The surface that this nanobody covers on the epsilon subunit of Helicobacter DNA polymerase III has two main parts: a short helix, and a neighboring region rich in acidic side chains. No binder described here has been made or assayed, so all structures and binding effects are predictions.

Target sequence: MAQAHHHIFKRLYENPISKEEFFGFLETLKNTESQESPQTQIELLKAKGFPLYEDNDCFGLQTKNTSLHKQKFCFVDIETTGTRPKEAQIIEIGAILYQDGKILDRFDELIFAPFVPEIITQITQITTDMLTNARQAHQVLREFKEFLGDSVFVAHNVGFDYSFVSYAMESEHLGELLNPKLCTIDLARRTILSKRYSLQYLNEFLGINTSIAHRAYADALTALEIFKISTLCLPHYITTTQDLIDFSKHSESKIKLR

Starting nanobody: QVQLQESGGGLVQAGGSLRLSCAASGTTFSTNPNGWYRQAPGKEREFVATILWNGGIRYADSVKGRFTISRDNAKNTVYLQMNSLKPEDTAVYYCAVIESERGSTKYYYVYWGQGTQVTVSS

Co-folded model of the target and the binder:
């Protein structure tokens, strides 16, 4: 199952292909990487946020066909009860939908938990009492899935937030995430000359001055502001969403995070 | 480089009082969550009291009304005033400070002091 979308991405990354050829390709994956018909595979890809482009003649990769100014970016930060998705849960999601220089929408929700370890309360100021009255995970995650749509998932150290949210979604029977992703650390390493690339350091170094509240929405906003600065420093040949994602992946960075 | 030095423990009769102190170097209590935990023999370490980075104060239910946490920012020191002590308060008391990367529960580290023994005789 997970391998099928990887092969589909690689094939569409090369070039758009005719609908007949694409359906034939999906048939080969049905026998080796997927149990679903081509039509069902396409439905699942779309529902999971896979960047599938379709017109009358062909299928292709949406991120290769979308200019940066037209692309929706979703800046996400989460708070959790621990660092491992199998052993912990999400307790807060903060997100900002951004397109063409404008914030389109905001997401800021707590998630029910029966208790919060005191260490986590000390870090976040999120208490058990705040969470016992919060909305259930399935409902919040379903709403976040709708908020996210097919946008690019952007976070500061995106691997953490993306894998955690994808695992939580799957646990709630909402399907895994297949959205394109972009790491603001990786992008900043290619666009901003700095000694360190942690969120706190860049916030201070660049004079962004968002609140240091250790809360998800404030940190999502800081990541957006770092992204804005990064995009002012792009080479002229970076014009599509996929160009930007590929550009960010060539960064060398020391991971300050665990 | 972070060092926490507890003091003020000892032996006291039930109903008595003690004041614990914890001085820090290599970190700052006014900007990092900090507080007190305790561990009795054969039991897991448990939360006692904390001062959050925004100045909010929290206590374990077992000590509310009897213990008071406070902080002196100029001395970079946190205190635990323990009144009306009971034999069940007997434990090693640990000072702790939490340093975290801005942006969350993704990245944090807890620094512990060496502990100070509090023994409450009946």
């Amino acid at each position: 199952m997970a391998q099928a979308h990887h092969h589909i991405f690689k094939r569409l990354y090369e070039n758009p292909i005719s609908k007949e050829e694409f359906f034939g390709f999906l048939e080969t994956l049905k026998n080796t990487e997927s149990q679903e018909s081509p039509q069902t595979q396409i439905e699942l890809l779309k529902a999971k946020g896979f960047p599938l482009y379709e017109d009358n003649d062909c299928f292709g990769l949406q991120t290769k066909n979308t200019s940066l100014h037209k692309q929706k970016f979703c800046f996400v930060d989460i708070e959790t009860t621990g660092t491992r998705p199998k052993e912990a849960q999400i307790i807060e999601i903060g997100a900002i939908l951004y397109q063409d220089g404008k914030i389109l929408d905001r997401f800021d929700e707590l998630i029910f938990a029966p208790f919060v370890p005191e260490i986590i309360t000390q870090i976040t100021q999120i208490t058990t009492d705040m969470l016992t009255n919060a909305r259930q995970a399935h409902q919040v995650l379903r709403e976040f899935k709708e908020f996210l749509g097919d946008s690019v998932f952007v976070a500061h150290n995106v691997g953490f937030d993306y894998s955690f949210v994808s695992y939580a979604m799957e646990s709630e029977h909402l399907g895994e995430l297949l959205n394109p992703k972009l790491c603001t650390i990786d992008l900043a390493r290619r666009t901003i000359l700095s000694k360190r690339y942690s969120l706190q350091y860049l916030n201070e170094f660049l004079g962004i001055n968002t609140s240091i509240a250790h809360r998800a929405y404030a940190d999502a906003l800081t990541a957006l502001e770092i992204f804005k600065i990064s995009t002012l420093c792009l080479p002229h040949y970076i014009t599509t969403t996929q160009d930007l994602i590929d550009f960010s992946k060539h960064s060398e960075s020391k991971i300050k995070l665990r | 480089q972070v060092q926490l030095q507890e003091s003020g423990g000892g032996l006291v009769q039930a109903g008595g009082s003690l004041r614990l102190s914890c001085a820090a170097s290599g970190t700052t209590f006014s900007t990092n969550p900090n507080g007190w935990y305790r561990q009795a023999p054969g039991k897991e370490r448990e939360f006692v009291a904390t001062i959050l980075w925004n100045g909010g104060i929290r206590y374990a239910d077992s000590v509310k009304g009897r213990f008071t946490i406070s902080r002196d920012n100029a001395k970079n020191t946190v205190y635990l005033q323990m009144n009306s002590l009971k034999p069940e308060d007997t434990a090693v008391y640990y000072c702790a400070v939490i340093e975290s990367e801005r942006g969350s529960t993704k990245y944090y580290y807890v620094y512990w002091g060496q502990g100070t023994q509090v023994t409450v005789s009946s």

Numbering runs sequentially along each chain, without an antibody scheme. The nanobody's CDR1, CDR2 and framework lie along the target's helix, from Glu118 to the adjoining loop residue Gln125. CDR3 touches the helix too and reaches target Asp77, Glu79, Asp161 and Asp219. Each trial is compared with the parent sequence, the best design up to that point.

The first trial, I98L, is predicted to impair binding severely. In CDR3, Ile98 rests against target Ile119, Gln122 and Ile123, whereas the leucine variant cannot be placed reliably on the target. The two residues are equal in size, so the position of the branch may matter.

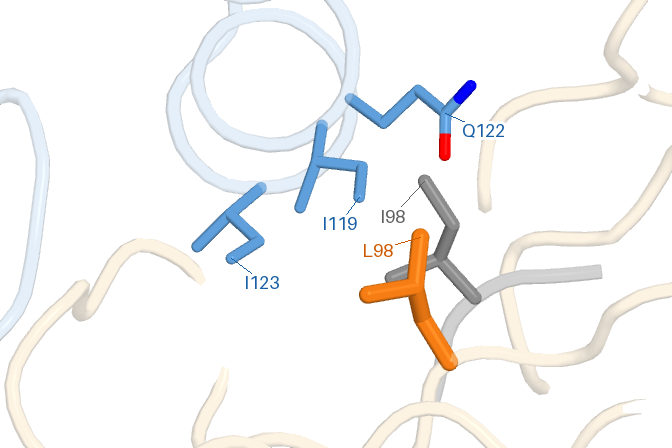
Close-up of I98L with target Ile119, Gln122 and Ile123, showing the old side chain in gray, the new one in orange and target residues in blue. Here and below, any dashes link polar atoms that lie close in one sampled model; the description keeps to bonds found in a majority of the models.

I98Y is also predicted to impair binding severely, and again no dependable complex emerges. Taken with leucine, this suggests that the helix face suits isoleucine's particular shape, and that hydrophobic bulk is no substitute.

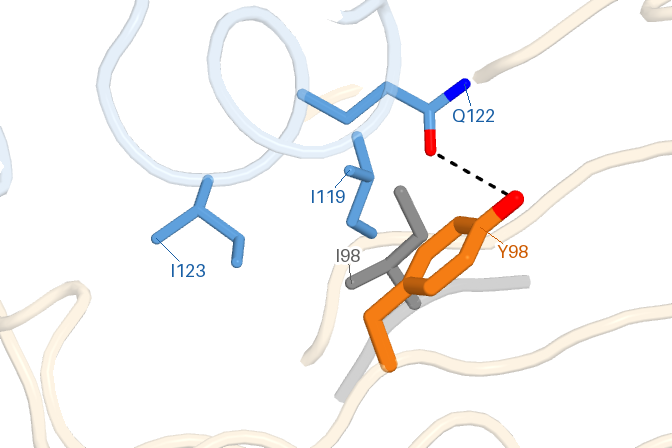
I98Y beside target Ile119, Gln122 and Ile123.

N54D, in CDR2, is predicted to improve binding and enters the parent sequence. Aspartate, like asparagine, lies against target Gln125 and hydrogen-bonds to it. Framework Tyr37 gains contact with target Ile119, but the unchanged local contacts do not explain the benefit.

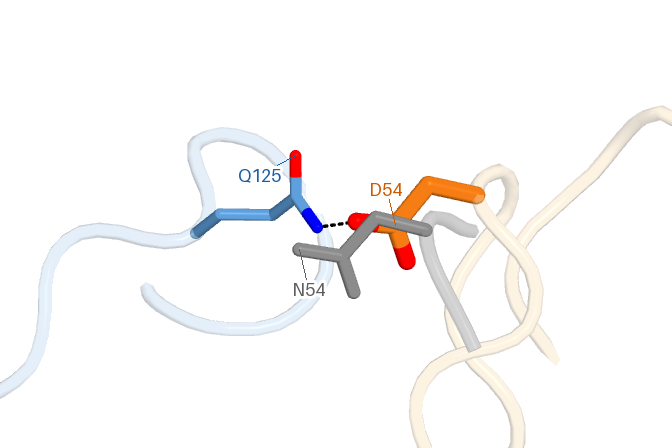
N54D with target Gln125.

With K106Y, predicted binding is greatly impaired. Lys106 of CDR3 forms salt bridges with target Asp77 and Asp161, hydrogen-bonds to the His156 backbone and leans on Phe160. Tyrosine keeps the Phe160 contact and bonds to target Asn157, but a neutral ring probably cannot replace a positive charge shared between two carboxylates. Binder Thr105 also loses a hydrogen bond to target Glu79.

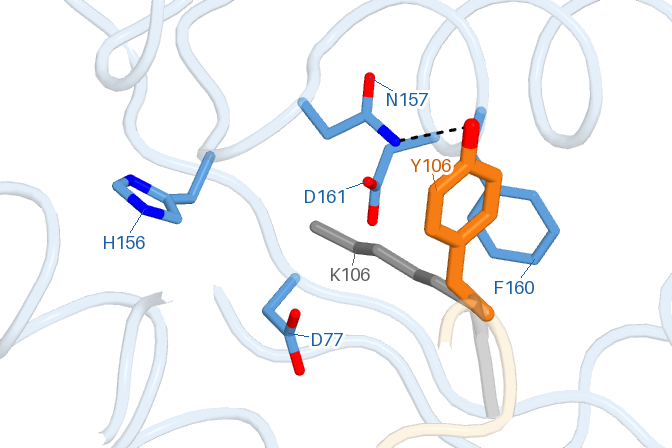
K106Y among target Asp77, His156, Asn157, Phe160 and Asp161.

The paired edit L52N/T105D is predicted to impair binding. In CDR2, Leu52 touches target Gln122 and Gln125, while asparagine reaches only Gln122. In CDR3, Thr105 hydrogen-bonds to target Glu79 and Thr80 and touches Ile120; aspartate gives this up and merely grazes Leu199 and Gln200 as the binder shifts. Repulsion from Glu79 is plausible, though the two edits cannot be separated.

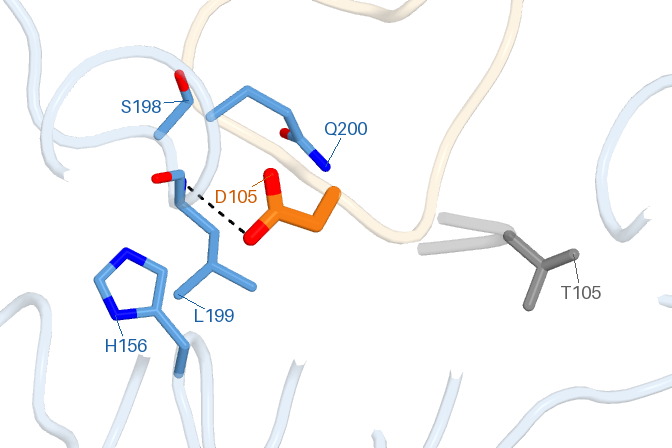
T105D with target His156, Ser198, Leu199 and Gln200, the old binder superimposed on the new pose.

D54F/R102Q is likewise predicted to impair binding. Phenylalanine contacts target Gln125 and Ile212 but cannot make aspartate's hydrogen bond to Gln125. In CDR3, glutamine stays against target Gln200 without the backbone hydrogen bond that Arg102 made there, and it removes a positive charge near acidic residues. Either edit could be responsible.

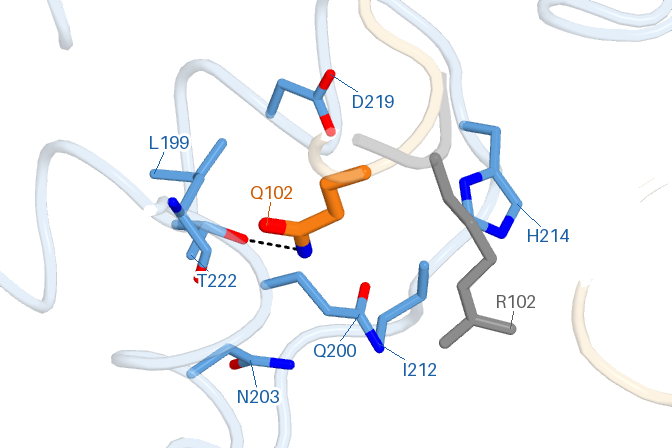
R102Q with target Leu199, Gln200, Asn203, Ile212, His214, Asp219 and Thr222.

S104R leaves predicted binding essentially unchanged and is not kept. Ser104 of CDR3 only brushes target Glu79 and Ile123, whereas arginine forms salt bridges with Asp77 and Asp219 and lies against Leu199. Binder Leu52 meanwhile loses contact with target Gln125. The cost of desolvating and ordering a long charged side chain may cancel the new attractions.

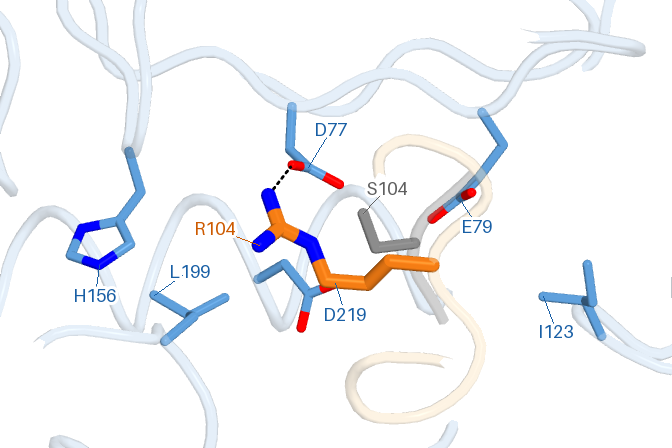
S104R with target Asp77, Glu79, Ile123, His156, Leu199 and Asp219.

S100T makes no appreciable difference to predicted binding, so serine stays. This CDR3 serine skims target Ile123 and Gln200, and threonine skims only Ile123. The extra methyl group apparently finds little to engage.

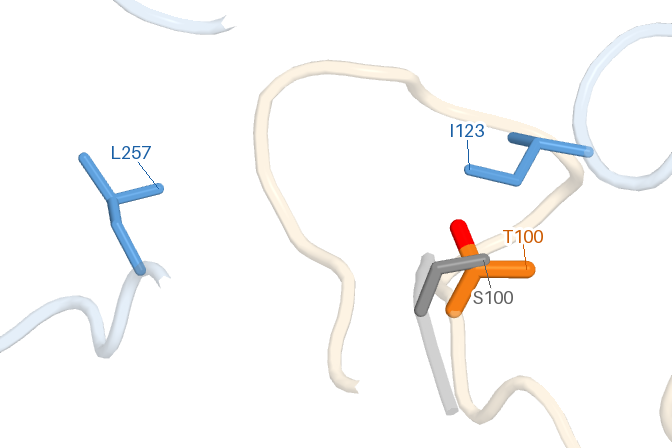
S100T with target Ile123 and Leu257.

Binding is predicted to improve with W53R, which joins the parent sequence. Trp53 of CDR2 lies against target Gln125 and hydrogen-bonds to the backbone of Gln122 and Ile123; arginine retains only the Ile123 bond. Elsewhere, binder Asp54 gains a backbone hydrogen bond to target Gln125, Glu101 meets target Gln200, and Arg102 bonds to the target's Ser211 backbone, although Thr105 loses a bond to target Thr80. The benefit may come from these wider adjustments.

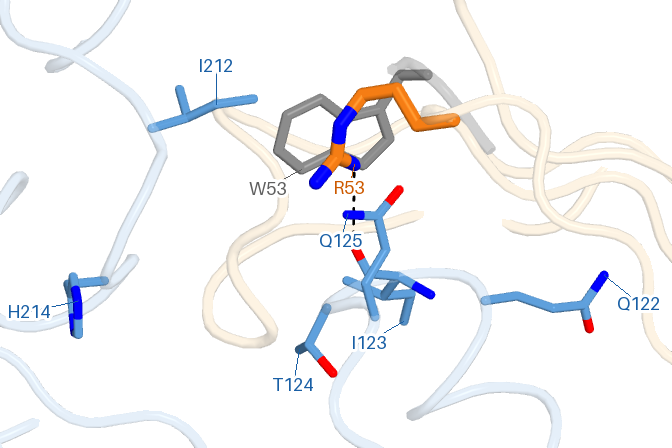
W53R with target Gln122, Ile123, Thr124, Gln125, Ile212 and His214.

L52I/Y109T is predicted to improve binding, and both edits are carried forward. Isoleucine keeps leucine's contact with target Gln122 and exchanges Gln125 for Thr121. Binder Asn34 gains a backbone hydrogen bond to target Gln122, Tyr37 meets target Glu118, and Thr50 switches its hydrogen bond from Gln122 to Glu118, while Arg53 and Asp54 each lose a bond. CDR2 seems to settle differently along the helix. Position 109 in CDR3 makes no lasting target contact with either side chain, but an indirect effect is possible, so neither edit can take sole credit.

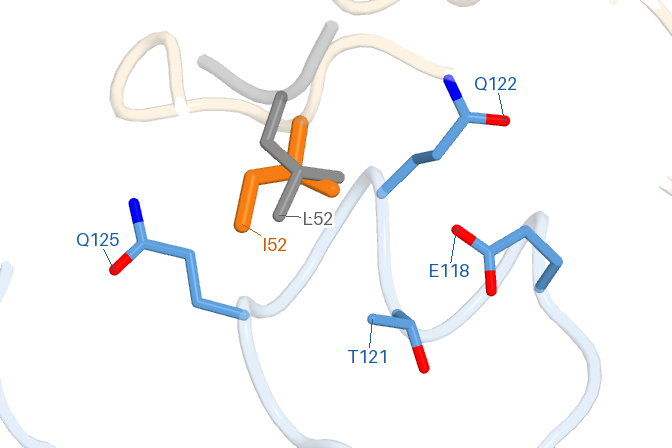
L52I with target Glu118, Thr121, Gln122 and Gln125.

G35Q, in CDR1, is predicted to impair binding sharply. Gly35 lies just within reach of target Gln122, and glutamine adds only glancing contacts with Glu118 and Ile119. Binder Asn34 and Tyr37 lose their hydrogen bonds to target Gln122, and Tyr37 parts from Glu118. A side chain here probably crowds its neighbors away from the helix.

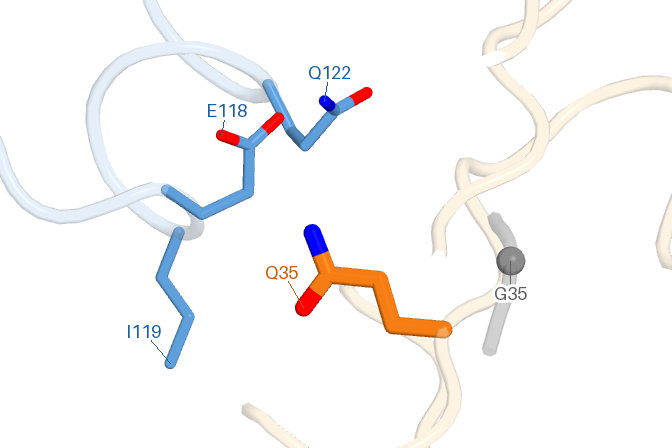
G35Q with target Glu118, Ile119 and Gln122.

Predicted binding stays about level with D54S, and aspartate is retained. In this parent sequence Asp54 simply rests against target Gln125, whereas serine hydrogen-bonds to it through both side chain and backbone. Binder Arg53 trades its Gln125 contact for a bond to the target's Ile123 backbone. A negative charge at position 54 therefore seems dispensable in this setting.

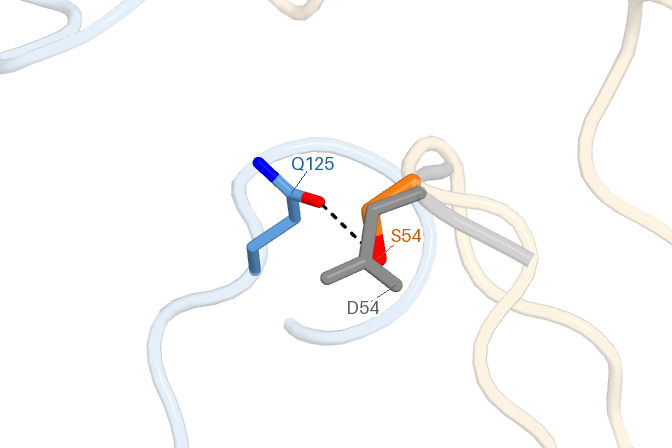
D54S with target Gln125.

E101H/S104W, both in CDR3, is predicted to impair binding greatly. Glu101 touches target Ser198 and hydrogen-bonds to the backbone of Leu199 and Gln200, while histidine holds no persistent contact. Tryptophan replaces serine's light contacts with a marginal one to target His156. Between them, Arg102 loses its hold on target Gln200 and its salt bridge with Asp219. The lost carboxylate, the rigid indole or both may unsettle the loop.

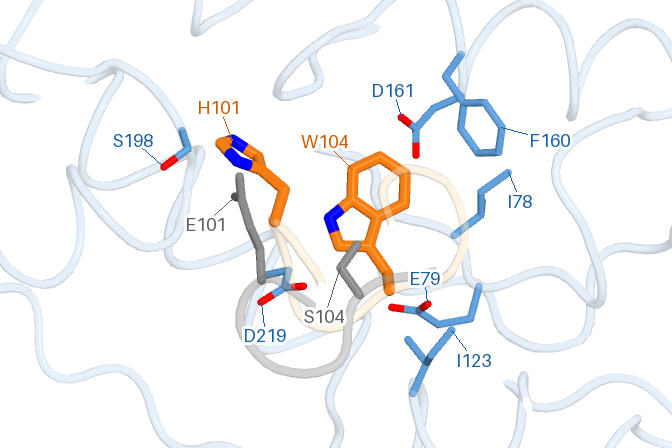
E101H/S104W with target Ile78, Glu79, Ile123, Phe160, Asp161, Ser198 and Asp219.

G35E/V110I is predicted to impair binding severely. In the parent sequence, Gly35 sits near target Gln122 and Val110 of CDR3 contacts target Ile119; the variant yields no trustworthy arrangement. Crowding at position 35 would agree with G35Q, and nearby target Glu118 might repel glutamate, but the larger side chain at 110 could also contribute.

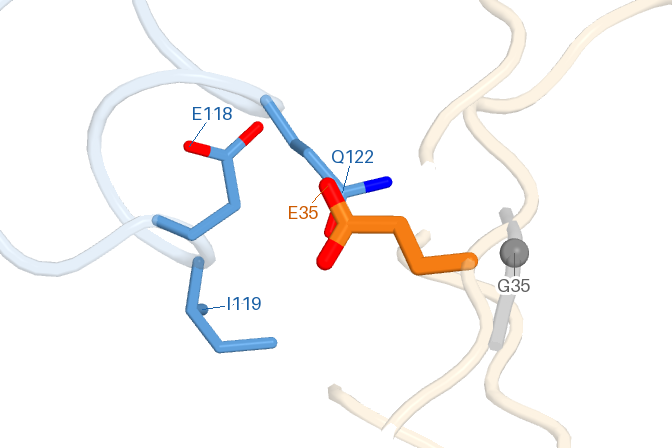
G35E with target Glu118, Ile119 and Gln122, the variant superimposed on the earlier design's pose.

The best design overall carries L52I/W53R/N54D/Y109T. It is predicted to bind far better than the starting nanobody, with a confidently modelled interface.

Final nanobody: QVQLQESGGGLVQAGGSLRLSCAASGTTFSTNPNGWYRQAPGKEREFVATIIRDGGIRYADSVKGRFTISRDNAKNTVYLQMNSLKPEDTAVYYCAVIESERGSTKYYTVYWGQGTQVTVSS

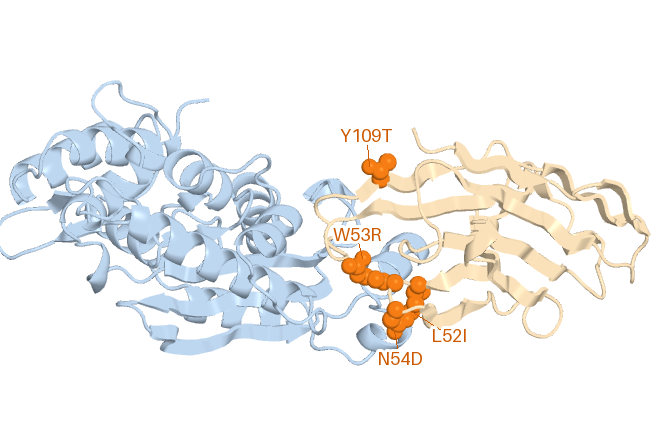
The whole final complex, with the target in pale blue, the binder in pale orange and the side chains that differ from the start as orange spheres.

Against the target's helix, the predictions favor a close fit: isoleucine at binder position 98, facing Ile119 and Ile123, and glycine at 35, which appears to leave Asn34 and Tyr37 free to bond with Gln122. In CDR2 they favor arginine at 53, aspartate or serine at 54 beside target Gln125, and isoleucine at 52, tried only together with threonine at 109.

On the acidic side, they favor keeping Lys106 between target Asp77 and Asp161. Thr105 at target Glu79 and Thr80, Glu101 at the target's Leu199 and Gln200 backbone, and Arg102 near target Asp219 also look worth preserving, though each was changed only in a pair. The predictions argue against leucine or tyrosine at 98, long side chains at 35 and tyrosine in place of Lys106, and they give no reward for extra salt bridges from position 104.